User: What is the target, and where does the binder sit?

Expert: The target is the regulatory protein RecX from Chloroflexota, possibly just one domain of it. The site is mostly helical, with nonpolar and aromatic side chains bordered by lysines, arginines and glutamates. A 65-residue minibinder covers it with two helices and a tail.

User: Here are the sequences.

Target: MTTSYDPNKTTERAFLEAIKYISYRPRTEHETRTKLLKSNFQSKVVETTITRCYENNLLNDHQFATLWVESRSNSNPKSIFLIKRELMEKGINREISTAATQSISDEQNIIKATHKKSRSIRHLSKDQFNKKLTNHLLRKGFNIHLIQKVTCEAWTNRNNN

Starting binder: MDKEIKKKYEEVLEETHKKLLKVLKIYAKNNGIKLSEKEILEIVYSIIIQGEEQDDAPEPLEILD

Folding the sequences together gives this model.
Amino acid sequence: MTTSYDPNKTTERAFLEAIKYISYRPRTEHETRTKLLKSNFQSKVVETTITRCYENNLLNDHQFATLWVESRSNSNPKSIFLIKRELMEKGINREISTAATQSISDEQNIIKATHKKSRSIRHLSKDQFNKKLTNHLLRKGFNIHLIQKVTCEAWTNRNNN
Amino acid sequence: MDKEIKKKYEEVLEETHKKLLKVLKIYAKNNGIKLSEKEILEIVYSIIIQGEEQDDAPEPLEILD
Repeated sequence: MTTSYDPNKTTERAFLEAIKYISYRPRTEHETRTKLLKSNFQSKVVETTITRCYENNLLNDHQFATLWVESRSNSNPKSIFLIKRELMEKGINREISTAATQSISDEQNIIKATHKKSRSIRHLSKDQFNKKLTNHLLRKGFNIHLIQKVTCEAWTNRNNN
Repeated sequence: MDKEIKKKYEEVLEETHKKLLKVLKIYAKNNGIKLSEKEILEIVYSIIIQGEEQDDAPEPLEILD
């Protein structure tokens, strides 16, 4: 038997790789599974490793989603639609994504996004300000009717806290 | 706001590193390896550095905007 075929050593190598991956920043189960598959571990070894991660409380998709939503509502405000899409891309299931976004609203998030963007462009002409703000809010996933509502007063209020 | 979110991420990572320390202590005991606290901490630090090298995404604790 070669050293590369020792099942106990293969499982330990997979777990070490998962630990390294998780140690740098919070990861989802899906991200961790994908990382291990890219490292060419067999599916059976990968699933054993994921189970060990849970047994050691090293994976928590609910916690990941909570942190993600807080970041995308406060530090980098985005629409709920875009936040949910990002969570789905990370492999977070629909039930967790819905629960994590229950306490936020597009109305609250667009106000935060508008305030943050308005400060950096407050010196522009009204037309340039409105164009840049609208494009910014579109990229953050907000619908056009809500954007129009907030941009109506944004230039006038661009120097307000 | 950015500082508060960054702090929350750092707290979660700190908890993860404490769990990793516990896992490594159990591993050493099960394999008859005697390690000091300093040696175990050095191993955890090495693992963190190796994890950073494997990250293919933008840095998670900085603003992702």

How are mutations judged?

Expert: Every structure, and every verdict on whether binding gains, loses or holds, comes from computation rather than measurement. Each step mutates the template, the best binder so far, and is compared with it.

User: What do E52->K and L64->Y do?

Expert: Binder E52, in helix 2, rests against target Y24, while L64 in the tail has no steady partner. Predicted affinity rises sharply, and this becomes the template. K52 still meets Y24, Y64 finds no lasting contact, and binder I47 loses its backbone hydrogen bond to target S23. These contacts don't explain the gain.

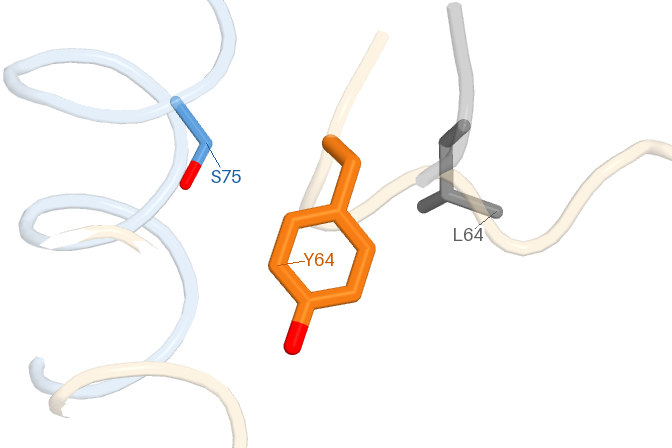
L64->Y near target S75, with the old binder laid onto the new pose; in close-ups, old side chains are gray, new ones orange and target residues blue. Each close-up shows one of several predicted models, with close polar atoms joined by dashes; some don't hold up in repeat predictions, and the text doesn't count them.

User: What about I5->T with I63->F?

Expert: I5 in helix 1 touches target E70 and S71, and I63 in the tail also touches S71. The pair is predicted to improve binding and is kept. T5 holds the same contacts, while F63 only grazes target S71 and R72. Threonine may suit those polar neighbours, but neither mutation can be credited alone.

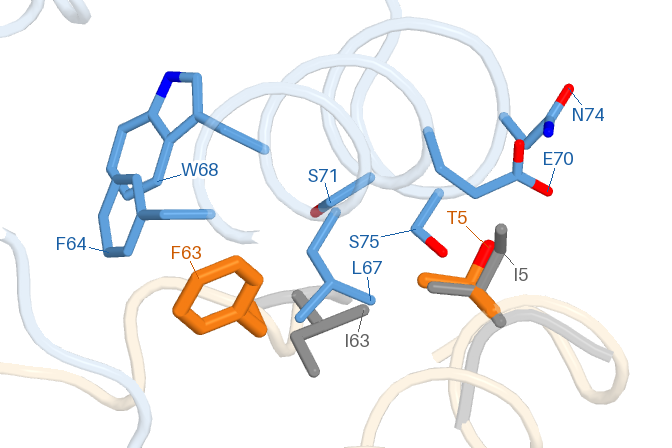
I5->T and I63->F with target F64, L67, W68, E70 and S71.

User: And E4->P with L20->N?

Expert: Both are in helix 1, where E4 brushes target E70 and L20 nestles against target I19, S23 and L58. Predicted affinity falls steeply, so the template stays. No reliable bound arrangement emerges. Proline may disturb the helix, and asparagine is probably too polar for that largely greasy patch.

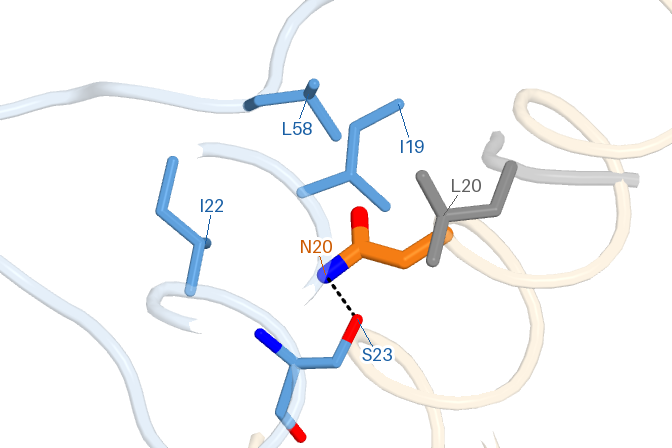
L20->N with target I19, I22, S23 and L58.

User: How do Q54->M and E59->G fare?

Expert: Q54 in helix 2 lightly touches target E17, K20 and K35, and E59 in the tail forms a salt bridge with target K90. Predicted affinity rises, and both carry forward. M54 settles against E17, K20, K35 and also target Y21, while G59 gives up the bridge. Methionine plausibly fits between the ring and the carbon stems of the charged residues, outweighing that loss.

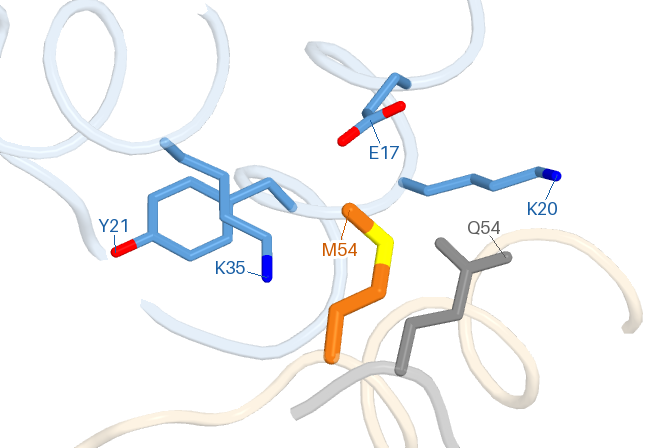
Q54->M among target E17, K20, Y21 and K35.

User: What happens with K19->N and L20->I?

Expert: In helix 1, K19 leans on target N57 and hydrogen bonds to its backbone, while L20 contacts target I19. This step is predicted to improve binding and becomes the template. Binder N19 keeps the hydrogen bond, and I20 reaches target S23 as well as I19. Isoleucine may fit more snugly while staying nonpolar, though it isn't tested alone.

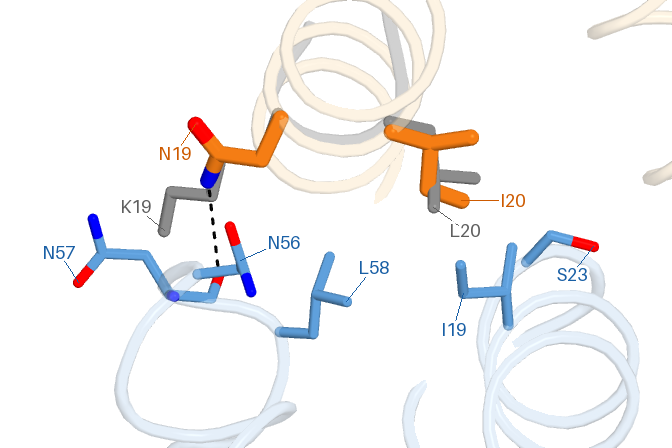
L20->I and K19->N beside target I19, S23, N56, N57 and L58.

User: What about L13->Y and A57->Q?

Expert: L13 in helix 1 lies against target R25 and P26, and A57 in the tail skims R25. Predicted affinity falls, and the pair is dropped. Y13 only brushes target S23 and Y24. Q57 hydrogen bonds to target R25 and K90, but the tail rearranges, losing binder E62's salt bridge to R25 and F63's contact with target F64. The ring may be too bulky for leucine's place.

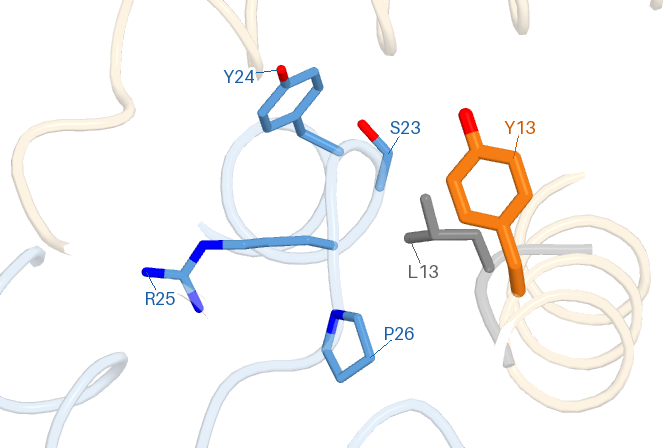
L13->Y with target S23, Y24, R25 and P26.

User: And I48->V with D65->E?

Expert: I48 in helix 2 grazes target S23 and Y24, and the backbone of terminal D65 hydrogen bonds to target N76. Predicted affinity is about level, so the template stands. Both replacements repeat those contacts, probably because they preserve the chemistry and a backbone bond needs no particular side chain.

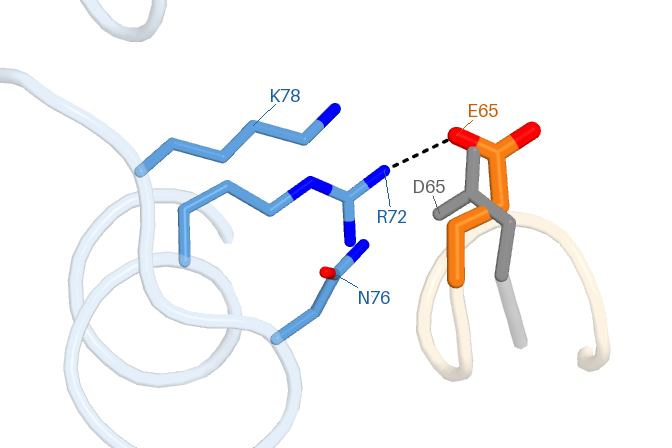
D65->E near target R72, N76 and K78.

User: Suppose I48->V comes with V23->I?

Expert: V23 in helix 1 touches target F15 and N56, and I48 again skims target S23 and Y24. Predicted binding hardly changes, and neither is adopted. I23 additionally reaches target I19 and L58, and V48 sits more firmly against its partners. There seems to be room for another carbon at binder position 23, but no evident reward.

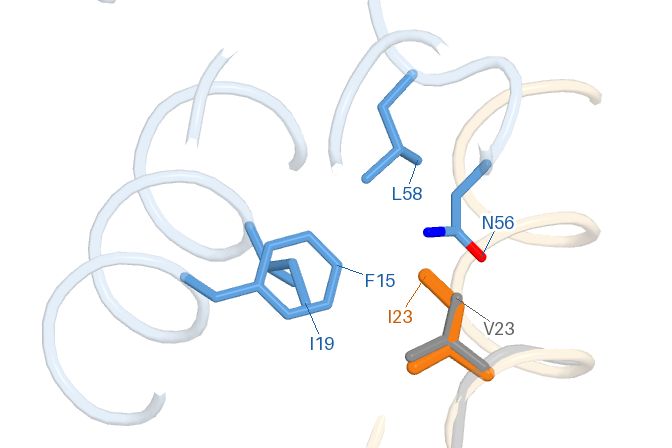
V23->I with target F15, I19, N56 and L58.

User: What do L13->F and E62->K do?

Expert: L13 rests on target R25 and P26. E62 in the tail forms salt bridges with target R25 and K90, and its backbone bonds to target R72. The pair is predicted to impair binding and is discarded. F13 shifts to target Y24, and K62 keeps only the backbone bond. Again a ring misses leucine's contacts, and lysine is probably unwelcome among positive charges.

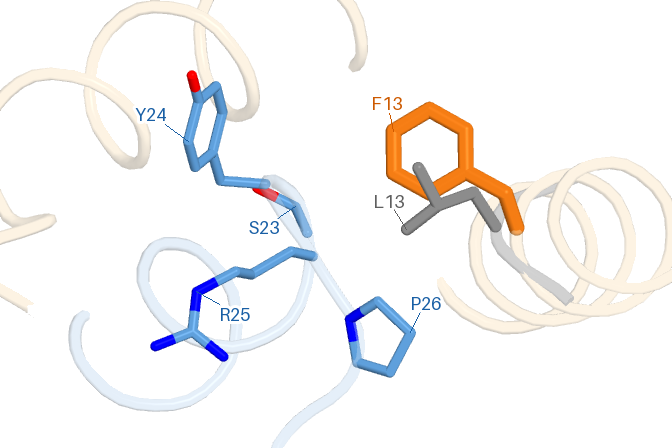
L13->F with target S23, Y24, R25 and P26.

User: How about Q50->Y and D56->Y?

Expert: Q50 in helix 2 lies along target K20 and hydrogen bonds to it, while D56 just past the helix pairs with target K35. Predicted affinity drops sharply, leaving the template unchanged. Y50 touches K20 without the bond, Y56 has no steady partner, and binder M54 loses target E17 and K20. Losing polar partners for both lysines likely unsettles this region.

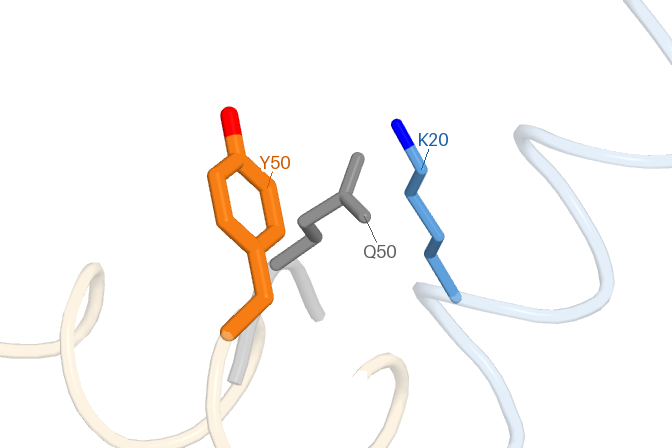
Q50->Y beside target K20.

User: And I48->S with K52->I?

Expert: In helix 2, I48 lightly contacts target S23 and Y24, and K52 rests against Y24. They are predicted to impair binding severely and aren't kept. S48 contacts S23 and gains a backbone hydrogen bond to it, while I52 still touches Y24. The contacts don't explain the loss, though isoleucine 48 may help hold the binder's own fold together.

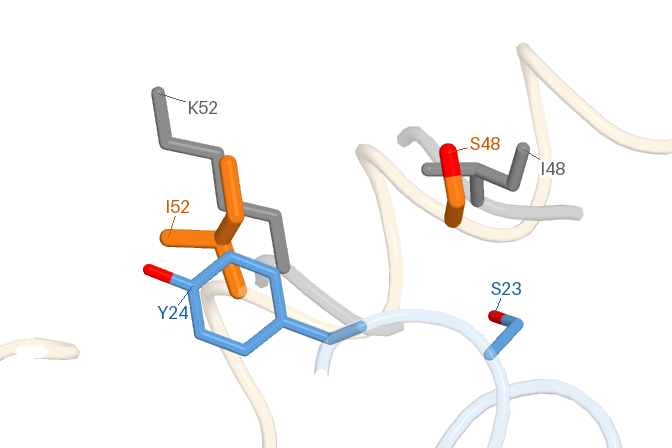
I48->S and K52->I with target S23 and Y24.

User: What if K52->I is paired with M54->L?

Expert: K52 touches target Y24. M54 contacts target E17, K20, Y21 and K35, with a backbone bond to K35. Predicted affinity falls, so the template holds. I52 keeps Y24, but L54 misses E17, and binder I47 loses its backbone bond to target S23, which the template has regained. Branched leucine may lack methionine's reach, though I52 could share the blame.

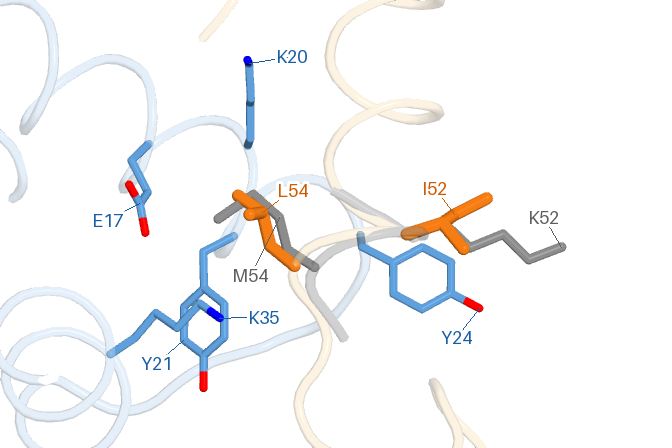
M54->L and K52->I with target E17, K20, Y21, Y24 and K35.

User: What about E4->D and L61->Y?

Expert: E4 sits near the like-charged target E70, and L61 in the tail lies against target W68, E86 and E89. Binding is predicted to stay much the same, and the template remains. D4 has no steady contact, while Y61 brushes target W68, R72, E89 and K90. Either both positions are forgiving, or reduced repulsion offsets looser packing.

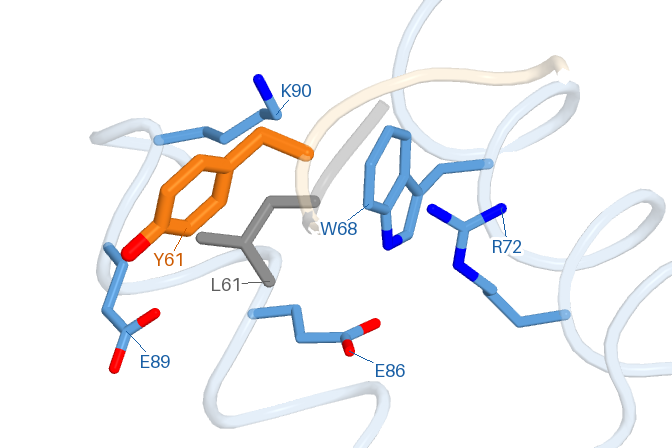
L61->Y with target W68, R72, E86, E89 and K90.

User: How do I47->W and D55->Y fare?

Expert: I47 in helix 2 contacts target I19 and K20, with its backbone bonded to target S23. D55, just after the helix, touches target Y24 and forms salt bridges with target R25 and R27. Predicted affinity falls, and both are set aside. W47 keeps I19 and K20 but not the bond. Y55 abandons the arginines for target Y21 and K35, while binder M54 loses much of its packing. The rings may be displacing it.

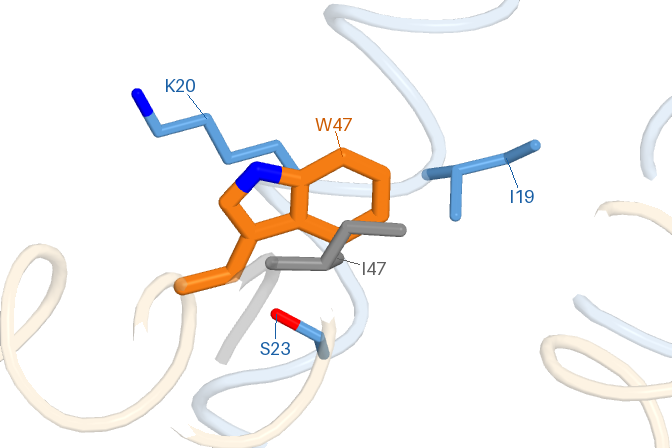
I47->W with target I19, K20 and S23.

User: And I48->D with Q50->Y?

Expert: I48 skims target S23 and Y24, and Q50 hydrogen bonds to target K20. A large fall in predicted affinity keeps this pair out of the template. D48 hydrogen bonds to S23 and Y24, but Y50 hardly meets K20, and binder M54 loses target E17, K20 and Y21. Both steps containing Y50 loosen M54, which casts suspicion on it, although a polar residue at 48 may also cost something.

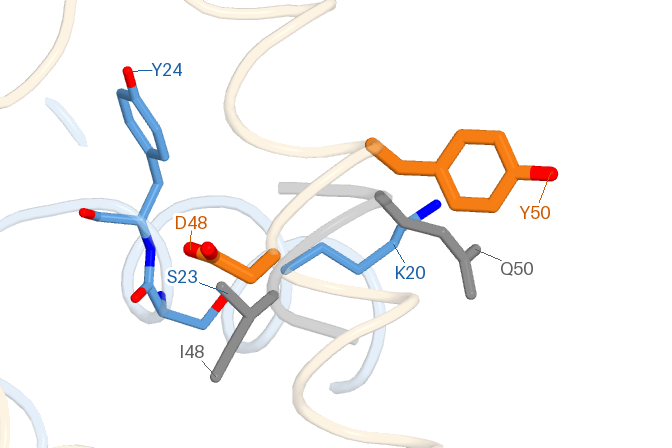
I48->D and Q50->Y with target K20, S23 and Y24.

User: What do E15->D and N19->K do?

Expert: In helix 1, E15 has no steady target contact, and N19 hydrogen bonds to the backbone of target N57. Predicted affinity is essentially unchanged, so neither is taken up. D15 stays free, and K19 keeps the bond while leaning on N57. Either donor seems adequate, which suggests that L20->I drove the earlier gain.

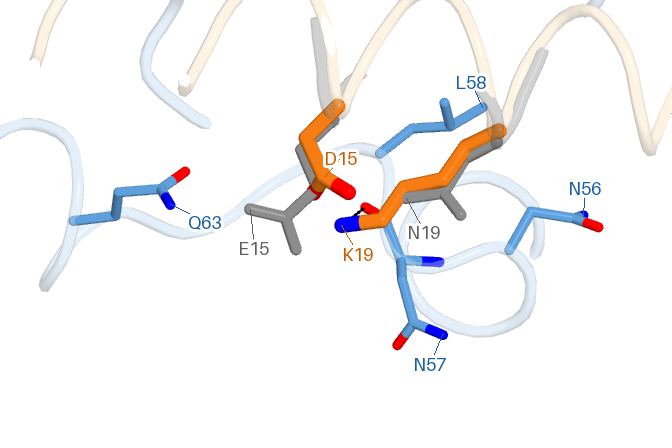
N19->K and E15->D near target N56, N57, L58 and Q63.

User: What about I20->R with D55->F?

Expert: I20 sits against target I19 and S23, while D55 touches target Y24 and pairs with R25 and R27. This is predicted to impair binding heavily, and the template stays. The model finds no dependable placement for the binder. Putting charge in a nonpolar patch and removing the arginines' partner could each be responsible.

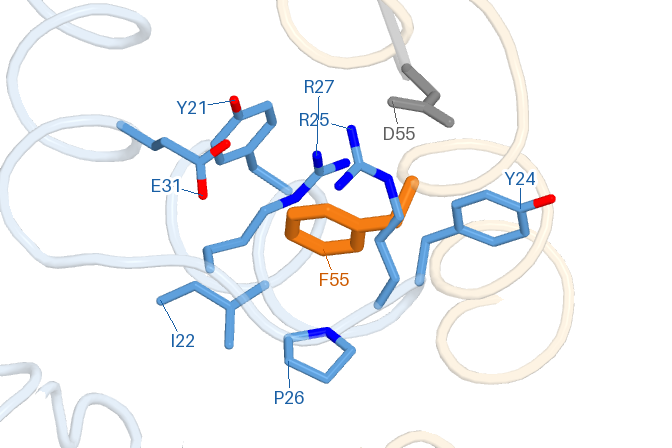
D55->F near target Y21, Y24, R25 and R27, with the variant laid onto the earlier design's pose.

User: And I47->N with D56->N?

Expert: I47 contacts target I19 and K20 and bonds through its backbone to S23, while D56 pairs with target K35. Predicted affinity plunges, and both are rejected. N47 retains only K20, binder N56 has no steady partner, and binder M54 loses target E17 and K35. Removing a nonpolar anchor and a salt bridge together probably loosens helix 2.

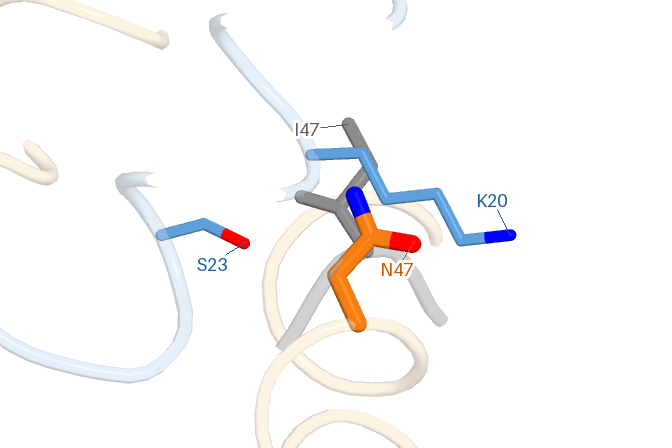
I47->N with target K20 and S23, the old binder laid onto the new pose.

User: How do L61->H and D65->A fare?

Expert: L61 rests against target W68, E86 and E89, and D65's backbone bonds to target N76. Predicted affinity holds roughly steady, and the template is retained. H61 moves to target R25, and A65 only brushes N76. This part of the tail seems able to shift at little cost.

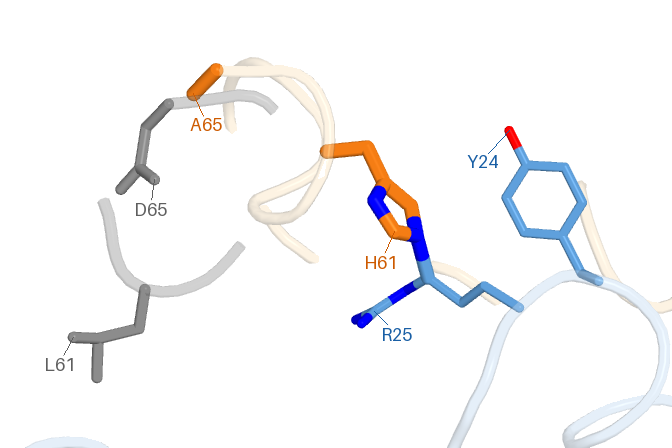
L61->H and D65->A with target Y24 and R25, the old binder laid onto the new pose.

User: Which design comes out best?

Expert: The template carrying I5->T, K19->N, L20->I, E52->K, Q54->M, E59->G, I63->F and L64->Y. It is predicted to bind far better than the start, with a confidently modelled interface.

Final binder: MDKETKKKYEEVLEETHKNILKVLKIYAKNNGIKLSEKEILEIVYSIIIQGKEMDDAPGPLEFYD

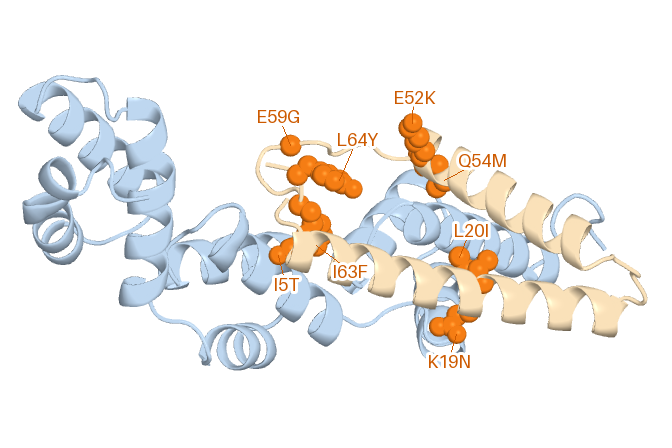
The final complex, with the target pale blue, the binder pale orange and side chains that differ from the start as orange spheres.

User: So what does this target want from a binder?

Expert: The predictions favor moderately sized nonpolar anchors, though paired mutations leave individual roles inferred. Binder L13 fits target R25 and P26, I20 and I47 flank target I19, and flexible M54 lies among target E17, K20, Y21 and K35. In the final model, binder F63 also sits against target P26, F64, L67 and W68, and binder Y9 against P26 and L67.

Around these, the predictions favor partners for the target's positive charges: binder Q50 for K20, D55 for R25 and R27, D56 for K35, and E62 for R25 and K90. Lysine is the preferred residue at binder position 52, beside target Y24, for unclear reasons. Valine or isoleucine serves at binder positions 23 and 48, and 15, 19, 61 and 65 tolerate the changes tried.

The predictions argue against rings at binder positions 13, 47, 50, 55 and 56, polar or charged residues at 20, 47 and 48, proline in helix 1, and removing the acids at 55, 56 and 62.